Interviewer: The target is a C-type lectin domain-containing protein from a eutherian mammal, and the binder is a nanobody. Residues are numbered sequentially along each chain as shown.

Target: CPSEWLKYQEKCYWFSNELKSWSDSYGYCLERNSHLVIIQDQFEMAFIQKNLKQSNYVWIGLNFTSQKRTWNWVDGSPFASKIFFIKGPATENSCAAIKGNKIYSETCSSVFKWICQFLSK

Starting binder: EVQLAESGGGLVEPGGSLRLSCAASGRTFSEYLMGWGRQAPGKQRELVATINTIGVIYYVDSVKGRFTISRDNAKNTVYLQMNSLKPEDTAVYYCNARLLRGSLPAPPSWGQGTQVTVSS

Every structure and every effect on binding discussed here is computed from models, and none of it has been tested in the laboratory. The first trial is Y58->N in the binder. What does Y58 do beforehand?

Designer: It sits in CDR2, the second binding loop, and packs against Y26 and G27 of the target. With asparagine there, the design ranks worse, so the starting design remains the running best. The model can't place N58 with any confidence. A likely reason is size: asparagine is small and polar, and it can't replace the broad surface of a tyrosine ring.

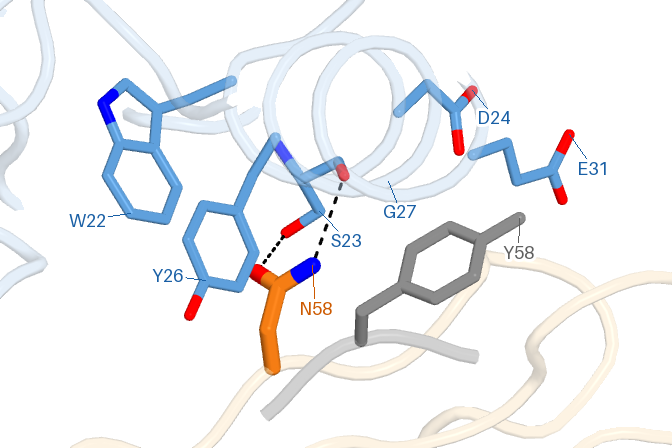
Close-up of Y58->N near target residues Y26 and G27, with the old side chain in gray, the new one in orange and the target's residues in blue. Throughout, dashed lines are the polar contacts of just the one model drawn; the text follows the consensus of the predictions, so the two can differ.

Interviewer: The second trial pairs two substitutions, L33->Y/Y58->H. What do the original residues touch?

Designer: L33, in CDR1, packs on the target's L30, while Y58 covers Y26 and G27 as before. The pair ranks worse than the running best, which stays as it is. Neither new side chain settles into a reliable position in the model. Both contacts become uncertain together, so the trial can't say which substitution matters more.

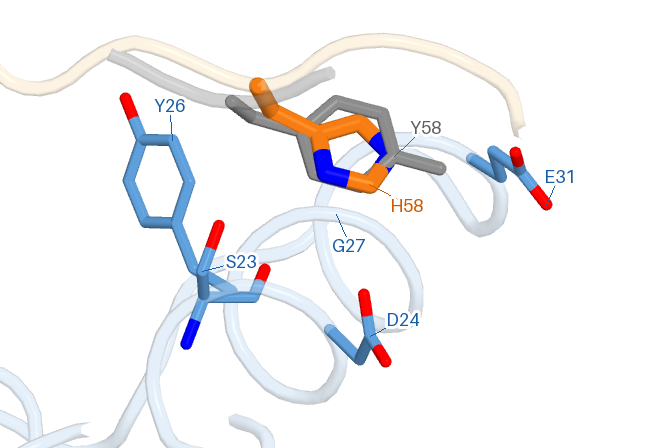
Close-up of Y58->H, from the pair L33->Y/Y58->H, near target residues Y26 and G27.

Interviewer: Now L33 changes alone, to histidine. Does the leucine's contact with L30 matter that much?

Designer: Apparently not in this exchange: L33->H ranks about the same, and the running best is kept. H33 makes only slight contact with Y26, V74 and D75 on the target. Perhaps these light touches make up for the greasy contact with L30, though the model doesn't settle that.

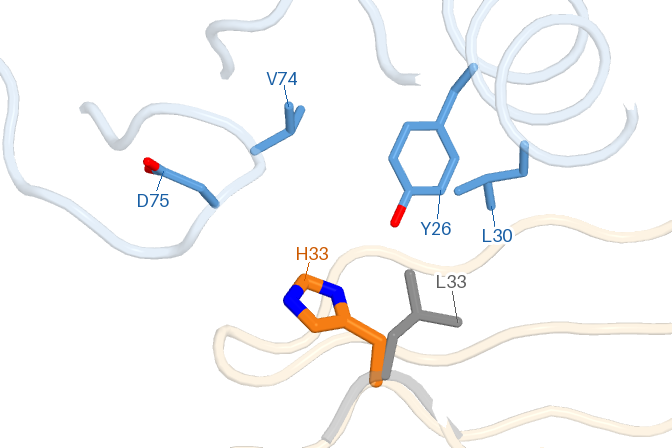
Close-up of L33->H near target residues Y26, L30, V74 and D75.

Interviewer: Next is V56->I, a small change between two greasy side chains. Where does it point?

Designer: V56 is in CDR2 and packs on the target's W22 and Y26. Isoleucine ranks better, and V56->I becomes part of the running best. I56 keeps both of those contacts and also reaches N63, T65 and V74. The extra carbon probably lets it fill more of a largely nonpolar spot without adding any charge or polarity.

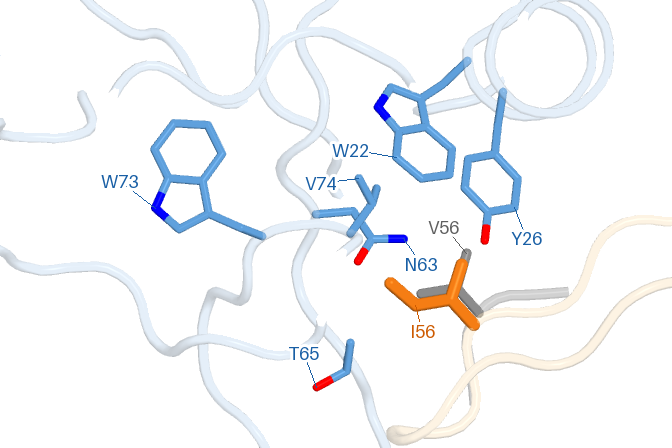
Close-up of V56->I near target residues W22, Y26, N63, T65 and V74.

Interviewer: With I56 in place, P105->G/P107->R changes two prolines in CDR3, the third loop. What are they doing?

Designer: P105 packs on the target's F118, and P107 lightly touches N33. Together the substitutions rank better, so both are carried forward. G105 now only grazes N33, F118 and L119, while R107 packs against N33. The longer arginine may supply useful reach, and glycine may let the loop settle differently, but the trial doesn't separate the two.

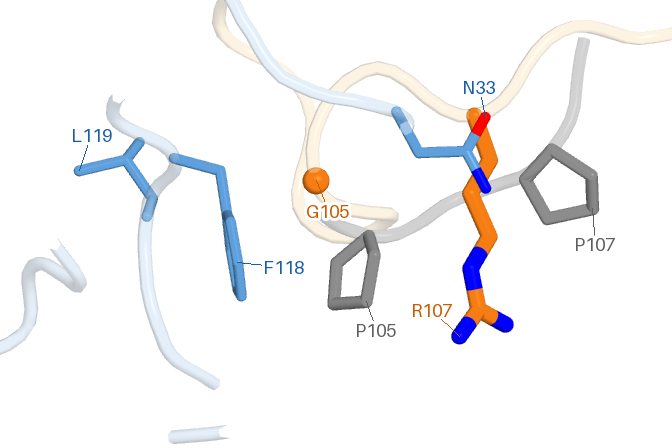
Close-up of P105->G/P107->R near target residues N33, F118 and L119.

Interviewer: Back to position 58, with Y58->K. There is an acidic residue nearby, isn't there?

Designer: Yes, D24 on the target. In the running best, Y58 packs on S23, Y26 and G27. The lysine version ranks worse and is dropped, even though K58 still packs on all three, hydrogen-bonds to S23 and forms a salt bridge with D24. Elsewhere, I54 loses its packing on K68 and I56 its packing on T65. The new charge pairing evidently doesn't make up, in the prediction, for whatever the tyrosine ring provides.

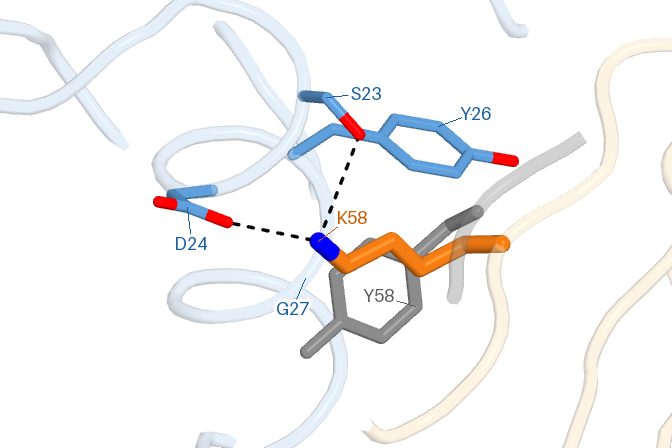
Close-up of Y58->K near target residues S23, D24, Y26 and G27.

Interviewer: And a different positive charge, in Y58->R/L100->K?

Designer: Y58 has the same three neighbors, and L100, in CDR3, packs on the target's H35, V74 and D75. This pair ranks far worse, leaving the running best alone. R58 does form a salt bridge with D24, bonds to the backbone of S23 and still packs on Y26 and G27. K100, however, only skims H35 and D75. Swapping greasy leucine for a charged side chain may cost packing there, but with two substitutions the blame can't be divided.

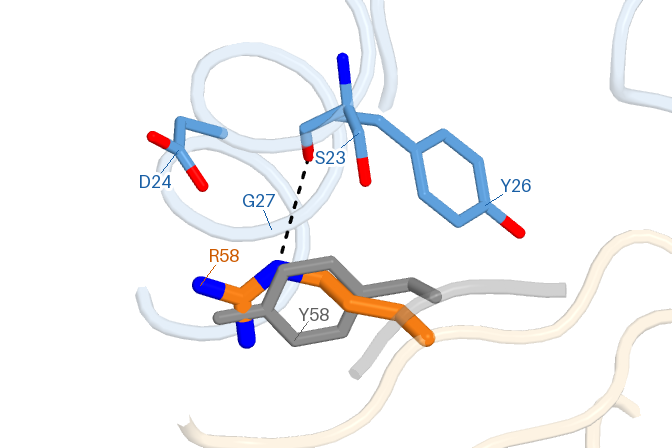
Close-up of Y58->R, from the pair Y58->R/L100->K, near target residues S23, D24, Y26 and G27.

Interviewer: T50->M puts a larger, greasier side chain in CDR2. What is T50's partner?

Designer: The target's L30, which it packs against. Although methionine would seem at home beside a leucine, the substitution ranks worse and isn't kept. M50 packs on L30 just as T50 does, so the contacts don't explain the result. One possibility is that the bulkier side chain crowds a place that suits a small one.

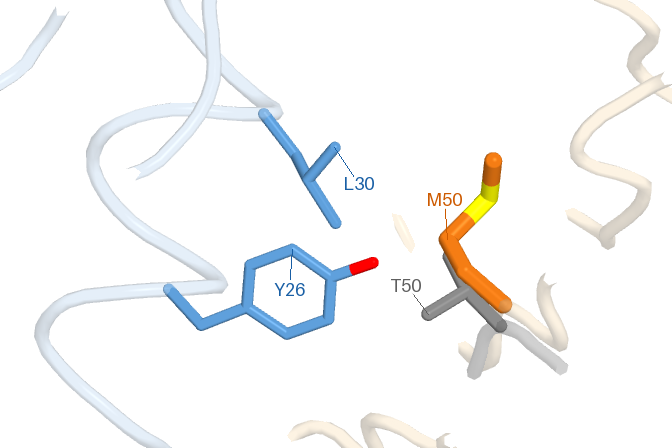
Close-up of T50->M near target residues Y26 and L30.

Interviewer: R101->D reverses a charge in CDR3. What is the arginine holding?

Designer: D75 of the target: R101 packs on it, forms a salt bridge with it and hydrogen-bonds to its backbone. Even so, R101->D ranks about the same, and the running best stands. D101 leaves D75 and lightly touches L119 and K121 instead. Its negative charge may find some compensation near the positive K121. Either way, the salt bridge to D75 looks less valuable in the prediction than it does on paper.

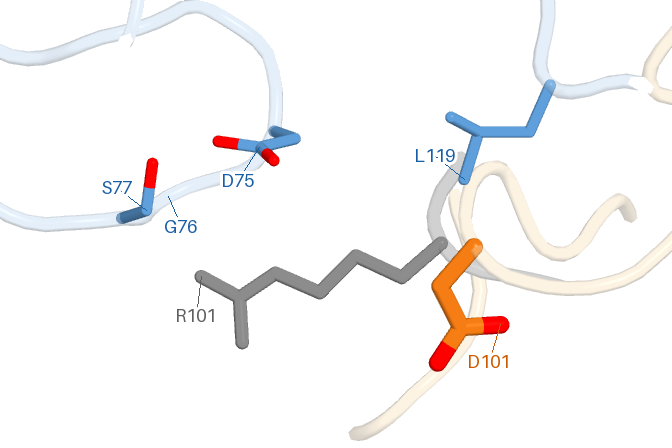
Close-up of R101->D near target residues D75 and L119.

Interviewer: Position 58 again, this time Y58->T. Is threonine a plausible stand-in?

Designer: It has to take over from a side chain packed on S23, Y26 and G27. The prediction is unfavorable: this ranks far worse, and Y58 stays. T58 has no dependable placement against the target. Threonine is probably just too small to cover the surface that tyrosine covers.

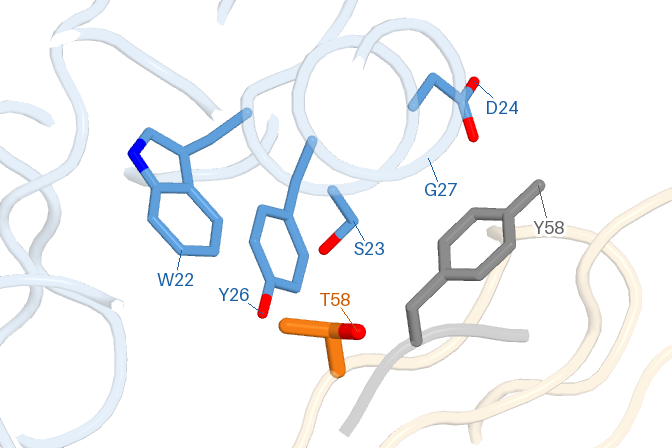
Close-up of Y58->T near target residues S23, Y26 and G27.

Interviewer: L104->P puts a proline into CDR3, beside G105. What does L104 contribute at this stage?

Designer: Very little. In the starting design it packs on F118, but in the running best it merely brushes the target's K121. Proline ranks better, and L104->P joins the running best. P104 packs on K121, and two backbone-to-backbone hydrogen bonds appear next to it: G105 with L119, and A106 with N33. Proline's stiffness may help hold the loop in a shape that allows them.

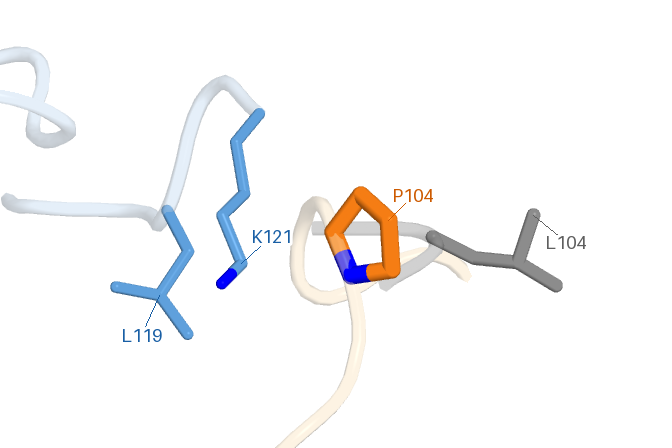
Close-up of L104->P near target residues L119 and K121.

Interviewer: Next comes L33->A/I57->P. Are both residues at the interface?

Designer: Only L33, and only lightly, against Y26 and L30. I57, in CDR2, has no lasting contact with the target. The pair ranks far worse, so the running best is unchanged. Neither A33 nor P57 makes a steady contact, and neighbors suffer too: L47 loses its backbone hydrogen bond to E31, I54 its packing on K68, and I56 its packing on Y26. A rigid proline might disturb CDR2, and alanine offers less greasy surface, but the trial can't tell these effects apart.

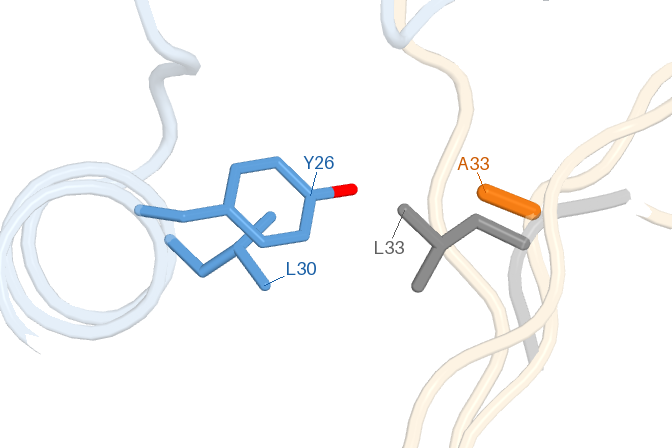
Close-up of L33->A, from the pair L33->A/I57->P, near target residues Y26 and L30.

Interviewer: R98->N is a single substitution in CDR3. What does the arginine reach?

Designer: L30 on the target. R98 packs on it, and its side chain hydrogen-bonds to the L30 backbone. Asparagine ranks far worse, and the arginine is retained. N98 has no steady contact with the target, probably because it is too short. The hydrogen bonds of L47 to E31 and of G105 to L119 also vanish, as does I56's packing on T65. A new hydrogen bond from Y58 to E31 doesn't rescue the prediction.

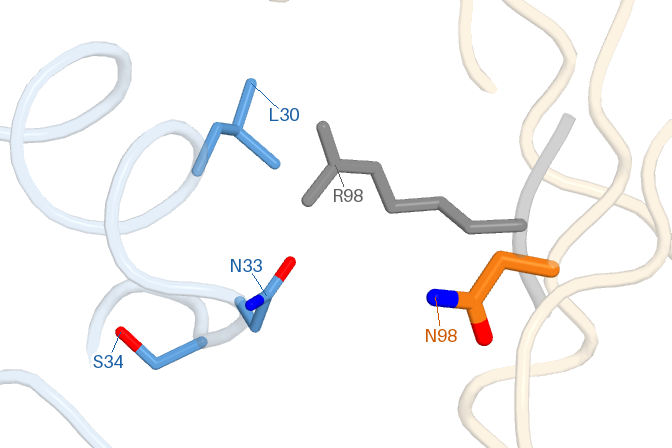
Close-up of R98->N near target residues L30, N33 and S34.

Interviewer: Y58->I/S103->I tries greasy side chains in two loops. Could isoleucine do tyrosine's job?

Designer: Y58 is still packed on S23, Y26 and G27, while S103, in CDR3, just touches L119. The answer from the model is no: the pair ranks far worse, and the running best holds. I58 packs on W22 and Y26 but gives up S23 and G27, and I103 finds no steady partner. L47 also loses its packing on L30 and E31, and T50 its packing on L30. Isoleucine is greasy but lacks tyrosine's flat ring, which may matter here, though S103->I could share the blame.

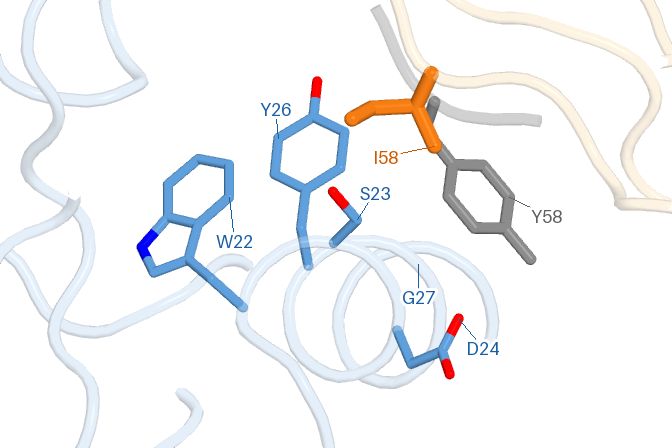
Close-up of Y58->I, from the pair Y58->I/S103->I, near target residues W22, S23, Y26 and G27.

Interviewer: And I54->N/R98->M?

Designer: I54, in CDR2, packs on T65, K68, N72 and G76 of the target, and R98 holds L30 as described. This pair ranks far worse and is set aside. N54 hydrogen-bonds to K68 but packs only on N72, while M98 just grazes L30. A106 also loses its contacts with N33. Methionine can't replace arginine's hydrogen bond, and asparagine offers less greasy surface than isoleucine; either could contribute.

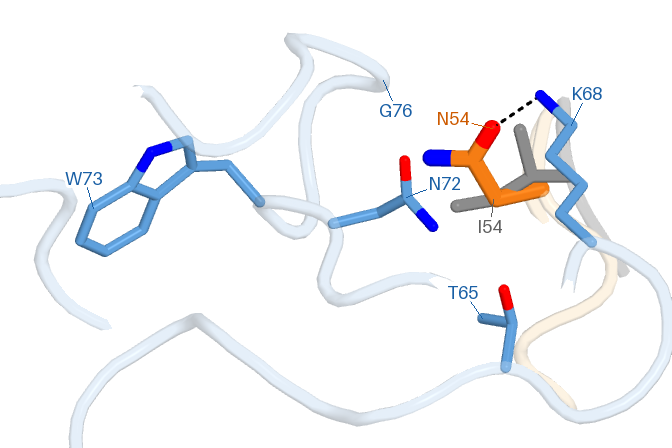
Close-up of I54->N, from the pair I54->N/R98->M, near target residues T65, K68, N72 and G76.

Interviewer: So which design comes out on top?

Designer: The one carrying V56->I, P105->G/P107->R and L104->P. It ranks far better than the starting design, and its interface is modeled with confidence.

Final binder: EVQLAESGGGLVEPGGSLRLSCAASGRTFSEYLMGWGRQAPGKQRELVATINTIGIIYYVDSVKGRFTISRDNAKNTVYLQMNSLKPEDTAVYYCNARLLRGSPGARPSWGQGTQVTVSS

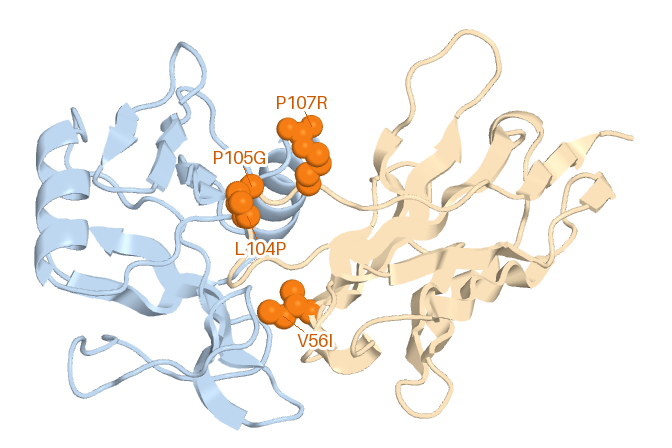
The whole final complex, with the target in pale blue, the binder in pale orange and the substituted side chains V56->I, L104->P, P105->G and P107->R as orange spheres.

Interviewer: What does this target want from a binder, then?

Designer: The predictions favor a tyrosine at 58, covering S23, Y26 and G27. Asparagine, lysine and threonine each rank worse there on their own, and histidine, arginine and isoleucine do so in pairs. A salt bridge to D24 is no substitute for the ring.

At 56, they favor a greasy side chain that fills the space around W22, Y26, N63 and T65, with isoleucine ahead of valine. Position 98 wants an arginine long enough to reach the backbone of L30: asparagine alone fares far worse, and methionine does too, though alongside I54->N. Position 50 seems to prefer a small threonine over methionine.

In CDR3, proline at 104 is favored beside K121, with G105 and A106 bonding through their backbones to L119 and N33. Glycine at 105 and arginine at 107 help as a pair, with the credit unassigned.

Some positions look more tolerant. L33 accepts histidine, and R101 accepts even aspartate, so the salt bridge to D75 seems dispensable. Keeping greasy residues at 54 and 100 is sensible but less certain, since each was changed only alongside another residue. The main thing to avoid is trading a well-packed side chain for a new charge or hydrogen bond and assuming the exchange is even.